The target is a halobacterial output domain-containing protein from unclassified Caldilineaceae.

Target sequence: MPVADGNRQAAARQVLAERLSVVPDSLEFVSEQAVQWSDTSLGCPEPDKAYATVIVPGYRITFQHDGSQYEVHTADETGEDATYPPVSCEGG

Starting nanobody, numbered sequentially along the chain: QVQLVESGGGLAQAGGSLRLSCAASGRTDSIYSVAWFRQPPGKEREFVAAGRWRGSSTYYADSVKGRFTISRDNAKNTVYLQMNSLKPEDTAVYYCAAGETAGYRPYGYYVYWGQGTQVTVSS

Predicted complex (target, then binder):
Amino acid sequence: MPVADGNRQAAARQVLAERLSVVPDSLEFVSEQAVQWSDTSLGCPEPDKAYATVIVPGYRITFQHDGSQYEVHTADETGEDATYPPVSCEGG
Amino acid sequence: QVQLVESGGGLAQAGGSLRLSCAASGRTDSIYSVAWFRQPPGKEREFVAAGRWRGSSTYYADSVKGRFTISRDNAKNTVYLQMNSLKPEDTAVYYCAAGETAGYRPYGYYVYWGQGTQVTVSS
């Protein structure tokens, strides 16, 4: 996944755009909140998967698209060096 | 398919050092993240250290921070765990694990596991 400029918001935008099949510029940034994730799923666990139970400092980034809000969960590192790159959970 | 094989375990004195190796083979281009876990006698497997297969981002359990270092040698497709200032509490079977990228993003979970190597630290 390419990350322009190594920017956290840009990395999150790219991940969400790919998930929603939209152009990145159509996503409107809403907010960014610091979070301490309890494991390497970054708050987006899948059933029956083995995660590492380690505190991962990161962020919850919210975007808006077509009247709906979507979250992307990140670690502090989000570029090519990141061990746990941004993830987007299915909206509920 | 990825195969992981650990080596370098054995006996150490408290305060000593050991270096574990984890050789990866097969589809190693699909590996994204690597980790070491350990299982102490009579306890559940616990996280030790994690990092990128190709990069420098790392995470450590509080119990090993400052004493253990995860690293790798790209030319050898090998991950290392340098264990310094060993304590009897570090006695465990150590496992290498790898996560992979699939679809549009890498996983935060570990799919491939080695057979384990025993580390015993005596006082």

All structures and outcomes here are a model's predictions, plausible but untested by experiment.

## Variant 1: Y110->H

Binder Y110, in CDR3, hydrogen-bonds to target Y84 and pairs backbone to backbone with target A50. When introduced into this binder, Y110->H is predicted to impair binding severely. No reliable pose emerges; the shorter histidine may fail to reach Y84. The starting design remains the running best.

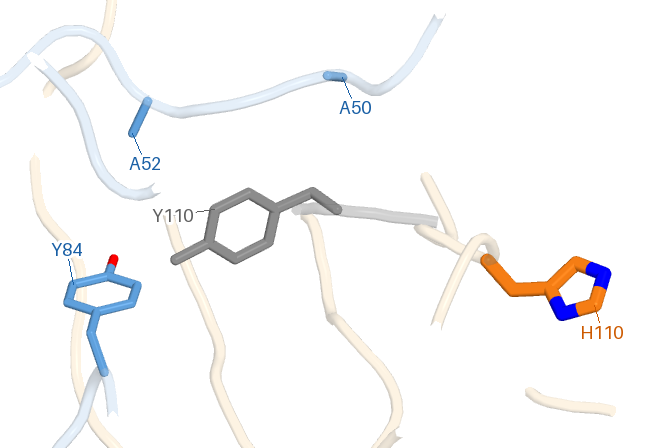
Y110->H overlaid on the earlier pose, with the old side chain gray, the new one orange and target A50, A52 and Y84 blue. Only one of the repeated predictions is pictured each time, with dashes for its possible hydrogen bonds; only those that persist from model to model count as bonds in the text.

## Variant 2: A50->F and S56->K

In CDR2, binder A50 grazes target Y84, while S56 hydrogen-bonds to target D81. Predicted binding after A50->F and S56->K is much weaker, and both are dropped. The model cannot place the binder confidently. Crowding by phenylalanine or loss of the serine's bonding could be responsible.

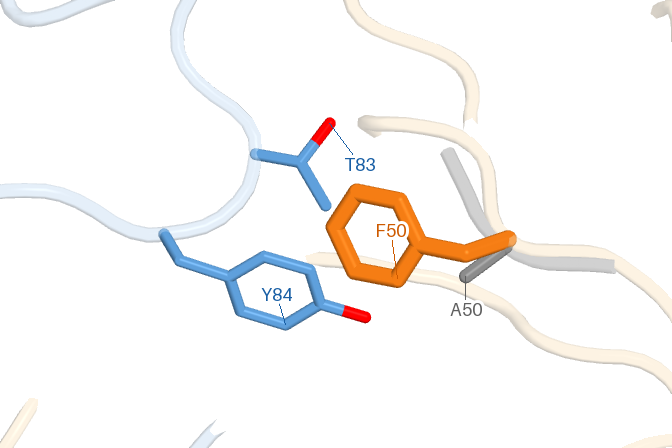
A50->F overlaid on the earlier pose, beside target T83 and Y84.

## Variant 3: S57->R and Y110->T

Binder S57, in CDR2, hydrogen-bonds to target T83, and Y110 to target A50 and Y84. Relative to the running best, S57->R with Y110->T greatly weakens the modelled association. No dependable pose results, and neither is kept. Losing the tyrosine may suffice, as in variant 1, though the arginine could contribute.

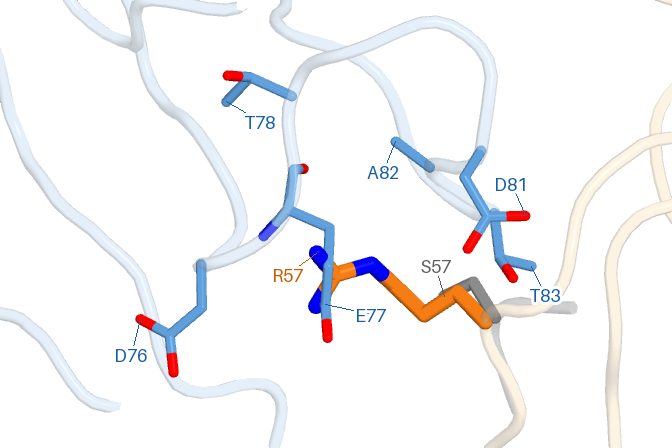
S57->R overlaid on the earlier pose, near target E77, D81 and T83.

## Variant 4: S33->H and Y107->R

Binder S33, in CDR1, only brushes target T83, and Y107, in CDR3, has no steady partner. Together, S33->H and Y107->R are a predicted gain for binding, and both enter the running best.

H33 lies against target T83 and Y84 and hydrogen-bonds to the T83 backbone, while R107 forms a salt bridge with target E46. Binder S57 also gains a bond to the T83 backbone, and binder R105 a salt bridge with target E18. Better filling and charge pairing probably help, but the mutations' shares cannot be separated.

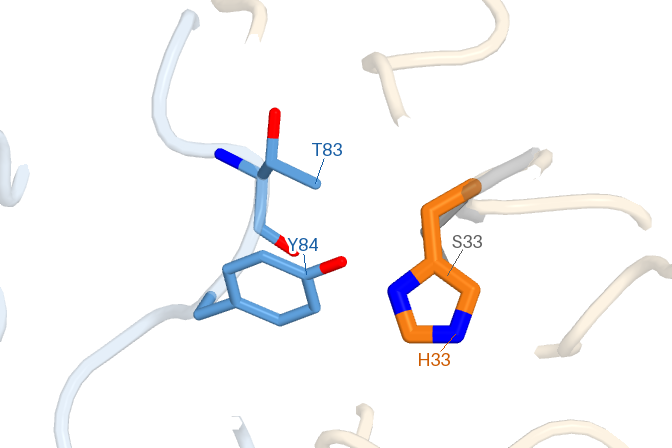
S33->H with target T83 and Y84.

## Variant 5: S57->H

Binder S57 now hydrogen-bonds to target E77 and T83 and rests against A82 and T83. S57->H is likely an improvement, and it is carried forward.

H57 keeps the backbone bond to T83 and lies against target E77 and D81. Binder Y59 gains a hydrogen bond to E77 and R107 reaches target V87, although H33 loses its packing against T83. The polar ring may cover this acidic patch better than serine does.

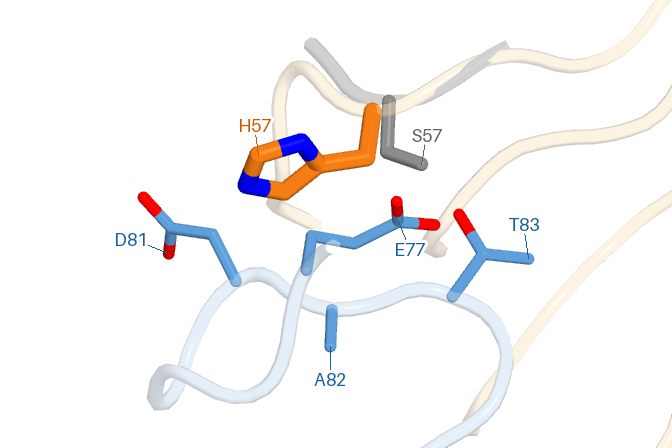
S57->H with target E77, D81, A82 and T83.

## Variant 6: Y109->F

Binder Y109, in CDR3, sits against target K49 and Y51. In this binder, Y109->F is predicted to impair binding, so tyrosine stays. Phenylalanine keeps both contacts, but the salt bridge from binder R105 to target E18 disappears. The hydroxyl may help position the loop, though the local contacts do not show how.

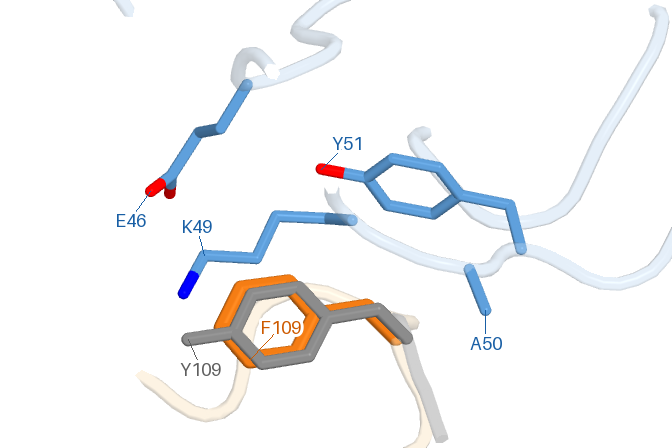
Y109->F with target E46, K49, A50 and Y51.

## Variant 7: R52->P and Y104->R

Binder R52, in CDR2, lies along target D81 to T83 and hydrogen-bonds to T83 and the backbones of E80 and A82. Binder Y104, in CDR3, makes no lasting contact. Computed binding after R52->P and Y104->R is stronger, and both join the running best.

P52 simply rests on target T83 and R104 finds no steady partner, so the contacts do not explain the gain. Proline may stiffen CDR2, or arginine at 104 may suit the target's overall negative charge.

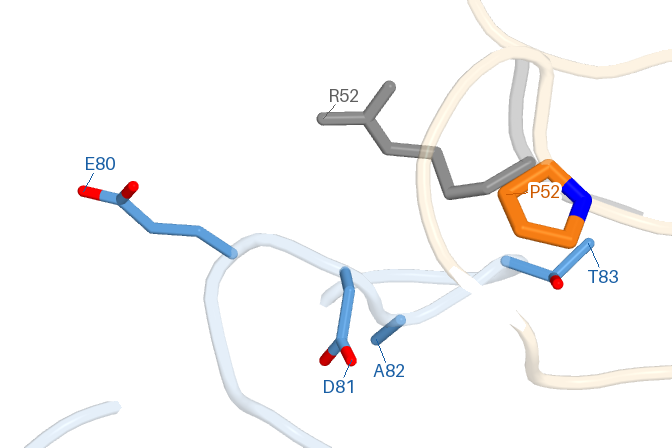
R52->P with target E80, D81, A82 and T83.

## Variant 8: Y32->D and P106->Y

Binder Y32, in CDR1, and P106, in CDR3, both press against target P85, and Y32 hydrogen-bonds to the target A82 backbone. Relative to the running best, Y32->D with P106->Y sharply weakens the predicted association, and the pair is discarded.

Y106 bonds to the target T40 backbone and contacts L42, Y84, P85 and V87, but D32 merely skims target T83. Binder H33 loses its bond to T83, and R105 loses target V15 and E18. The bulky tyrosine's new contacts may come at the cost of displacing established ones.

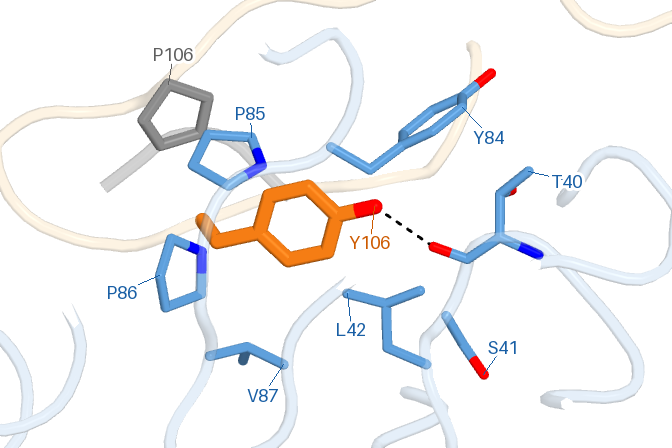
P106->Y with target T40, L42, Y84, P85 and V87.

## Variant 9: H33->L and R104->N

Binder H33 bonds to the target T83 backbone and leans on Y84, while binder R104 has no stable contact. H33->L with R104->N is a large predicted loss for binding and is not retained. L33 contacts T83 and Y84 without the hydrogen bond, N104 stays unengaged, and binder R107 leaves target V87. Hydrophobic packing may be a poor substitute for histidine's bond, although the lost charge could also matter.

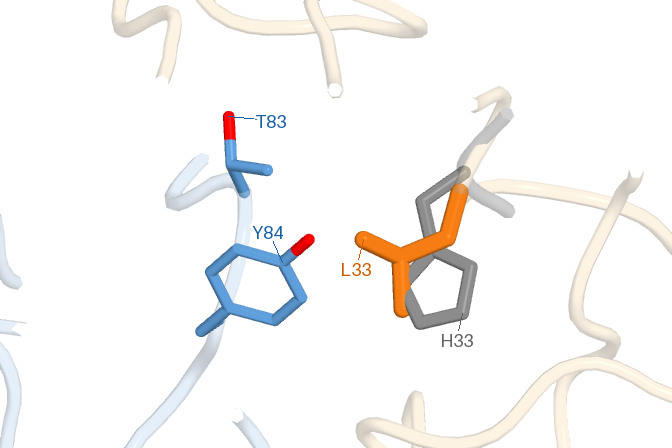
H33->L with target T83 and Y84.

## Variant 10: G55->N and H57->I

In CDR2, binder G55 lightly touches target D81, while H57 contacts target E77 and D81 and bonds through its backbone to T83. G55->N with H57->I is likely a major setback, and neither is kept. N55 bonds to the D81 backbone, but I57 scarcely meets E77 and T83, and binder R107 loses target V87. Isoleucine may suit the acidic patch poorly, or the loop may need glycine's flexibility.

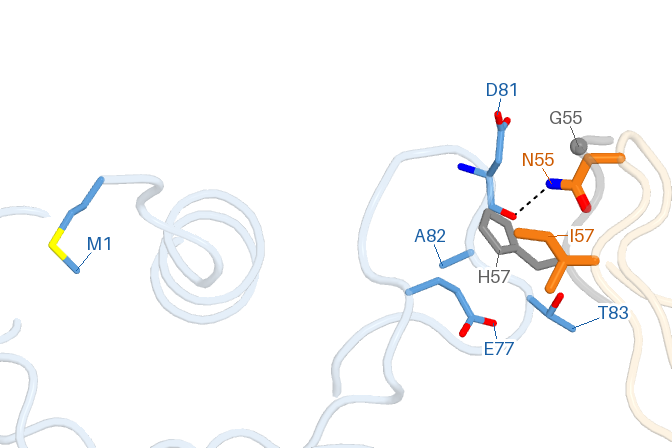
H57->I and G55->N with target E77, D81, A82 and T83.

## Variant 11: A50->S and Y109->V

Binder A50 just reaches target Y84, and Y109 lies against target K49 and Y51. Introduced together, A50->S and Y109->V are predicted to impair binding greatly and are dropped. S50 hydrogen-bonds to Y84 while binder H33 loses its packing there, and V109 still contacts K49 and Y51. Serine may disturb the fit around Y84, and valine may cover less surface than a ring.

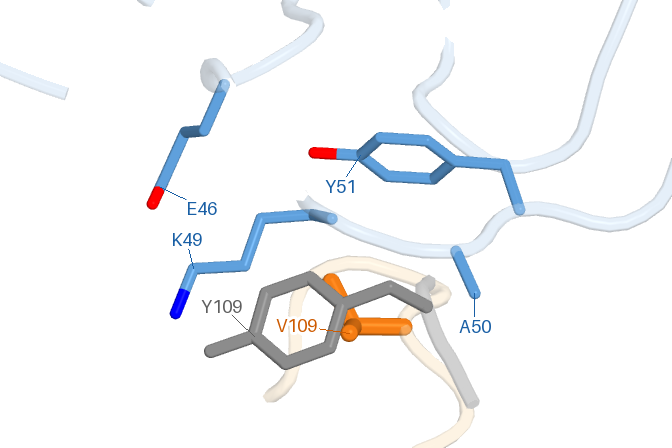
Y109->V with target E46, K49, A50 and Y51.

## Variant 12: Y32->F and R107->N

Binder Y32 bonds to the target A82 backbone and rests on P85; binder R107 pairs with target E46 and contacts V87. Expected binding after Y32->F and R107->N is weaker, so the running best stands.

F32 keeps only the P85 contact, and N107 merely brushes target T40 and Y51. A new backbone bond between binder H57 and target D81 apparently cannot offset the missing hydroxyl and salt bridge.

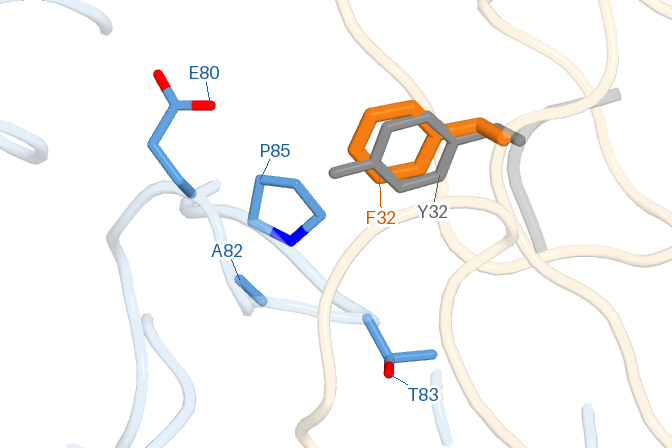
Y32->F with target E80, A82, T83 and P85.

## Variant 13: H33->T and R107->G

Binder H33 engages target T83 and Y84, and R107 engages target E46 and V87. Relative to the running best, H33->T with R107->G weakens the computed association and is set aside. T33 hardly reaches its neighbors, and G107 has no steady contact. Both seem too small to replace the lost interactions, though either could dominate the result.

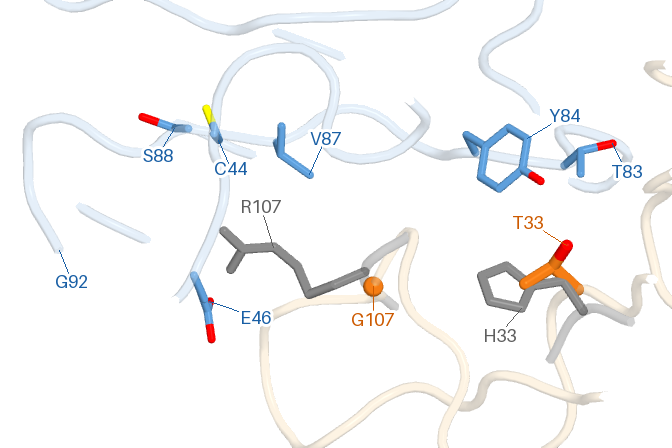
R107->G and H33->T with target E46, T83, Y84 and V87.

## Variant 14: R107->Q and G108->S

Binder R107 holds target E46 and V87, and the adjacent G108 backbone hydrogen-bonds to target T40. R107->Q with G108->S is a heavy loss for predicted binding and is not adopted. The pose is uncertain. Glutamine cannot form a salt bridge, and serine may crowd or reshape the loop near T40.

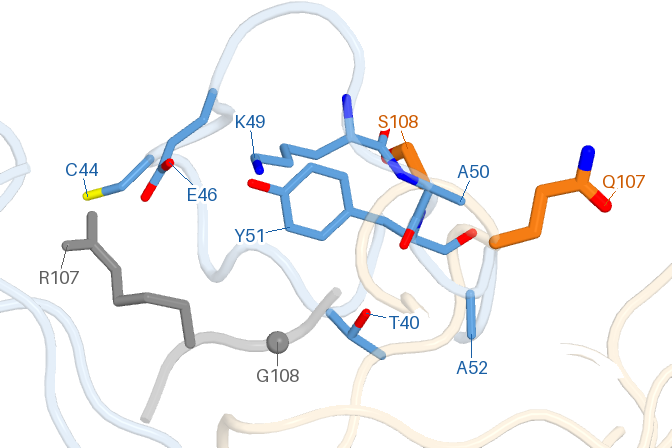
R107->Q and G108->S overlaid on the earlier pose, near target T40, E46 and Y51.

## Variant 15: R104->S and R105->S

In CDR3, binder R104 has no consistent partner, whereas R105 lies against target V15 and forms a salt bridge with E18. R104->S with R105->S is likely a setback, so both arginines stay. S104 only grazes E18, and S105 only grazes V15. Serines probably lack the reach and charge to hold this helix.

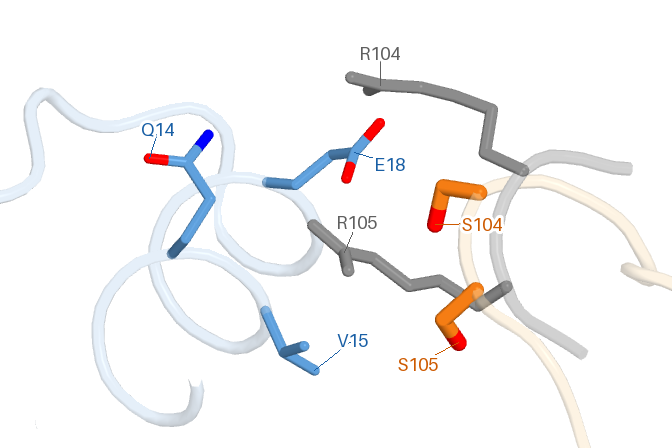
R105->S and R104->S with target Q14, V15 and E18.

## Variant 16: R105->Y

Here binder R105, the partner of target V15 and E18, changes alone. In this binder, R105->Y is expected to impair binding and is not kept. Y105 contacts both residues and hydrogen-bonds to E18, which suggests that a neutral bond does not fully replace the charge pair.

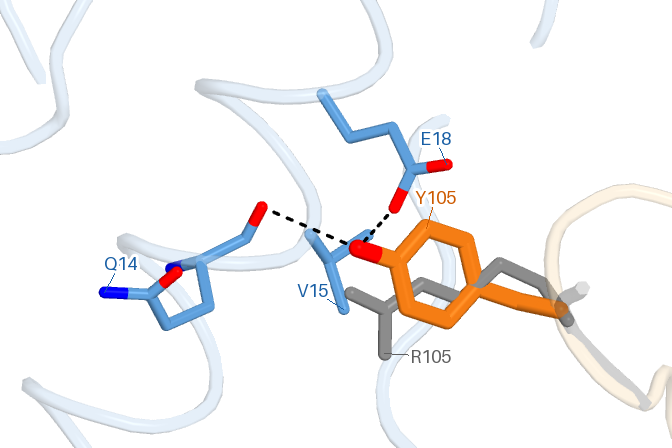
R105->Y with target Q14, V15 and E18.

## Variant 17: P106->S and Y109->L

Binder P106 rests on target P85, and Y109 on target K49 and Y51. Modelled binding after P106->S and Y109->L is far weaker, and both are dropped. No trustworthy pose is available. Losing proline's rigidity, tyrosine's flat ring or both may unsettle CDR3.

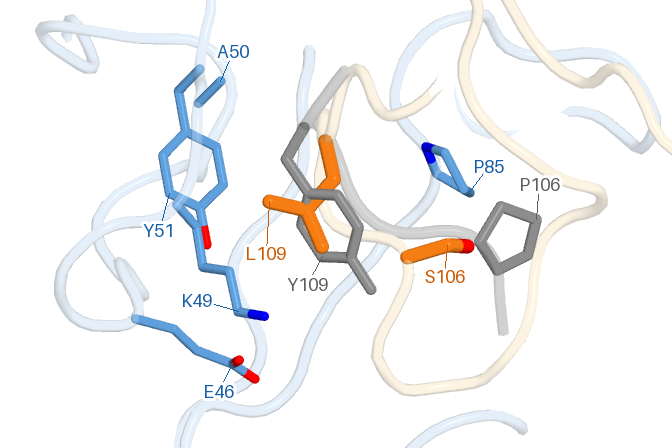
Y109->L and P106->S overlaid on the earlier pose, near target K49, Y51 and P85.

## Variant 18: S56->Y and G108->W

Binder S56 now only skims target D81, while G108 keeps its backbone bond to target T40. Relative to the running best, S56->Y with G108->W greatly weakens the predicted association, and neither is retained. The model finds no convincing placement. Limited room at 108 would fit variant 14 too, but neither variant isolates that position.

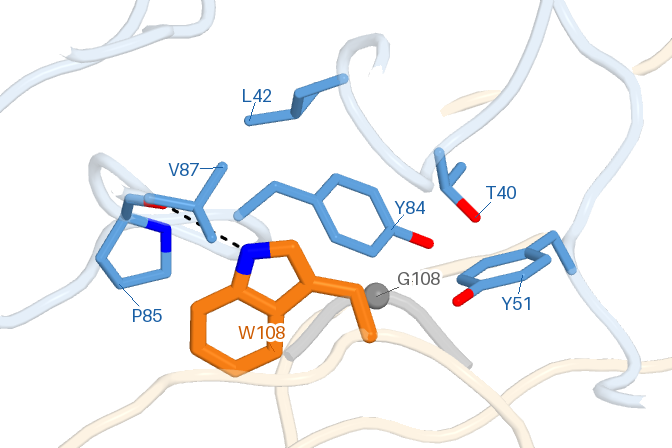
G108->W with target T40, L42, Y51 and Y84.

## The resulting design

The overall best carries S33->H, R52->P, S57->H, Y104->R and Y107->R. It is predicted to bind far better than the starting nanobody, with a confidently modelled interface.

Final sequence: QVQLVESGGGLAQAGGSLRLSCAASGRTDSIYHVAWFRQPPGKEREFVAAGPWRGSHTYYADSVKGRFTISRDNAKNTVYLQMNSLKPEDTAVYYCAAGETAGRRPRGYYVYWGQGTQVTVSS

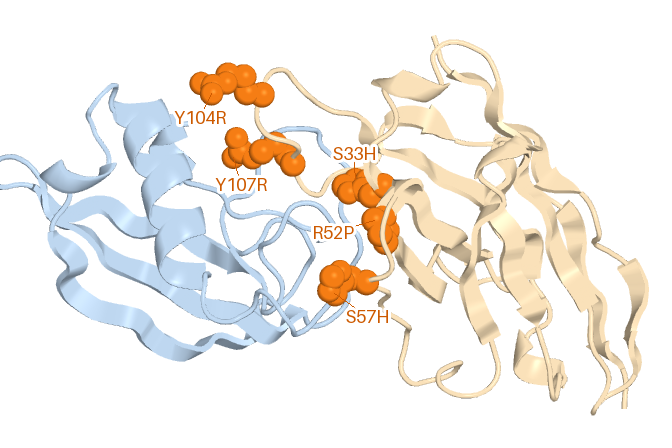
The final complex, with the target pale blue, the binder pale orange and side chains that differ from the start as orange spheres.

## What this target wants

The predictions favor long, positive side chains at binder 105 and 107, which pair with target E18 and E46 while lying against V15 and V87. Along the target loop from E77 to P85, they favor polar rings: binder Y32 and H33 to bond with its backbone, H57 to cover its acidic residues, and Y59 to pack against it. Binder P52 and R104 are favored as a pair, for reasons that remain unclear.

In CDR3, the favored arrangement keeps P106 against target P85, a small G108 beside target T40, Y109 against target K49 and Y51, and Y110 bonded to target A50 and Y84. Framework F37 and F47 supply hydrophobic contact around target A52, though neither is varied.

The predictions argue against shortening Y110, removing the Y109 hydroxyl or neutralizing R105. Paired mutations also caution, less specifically, against neutralizing R107, adding bulk at 106 or 108, and putting aliphatic residues at 33 or 57. An added hydrogen bond is no assurance of better predicted binding when established contacts disappear with it.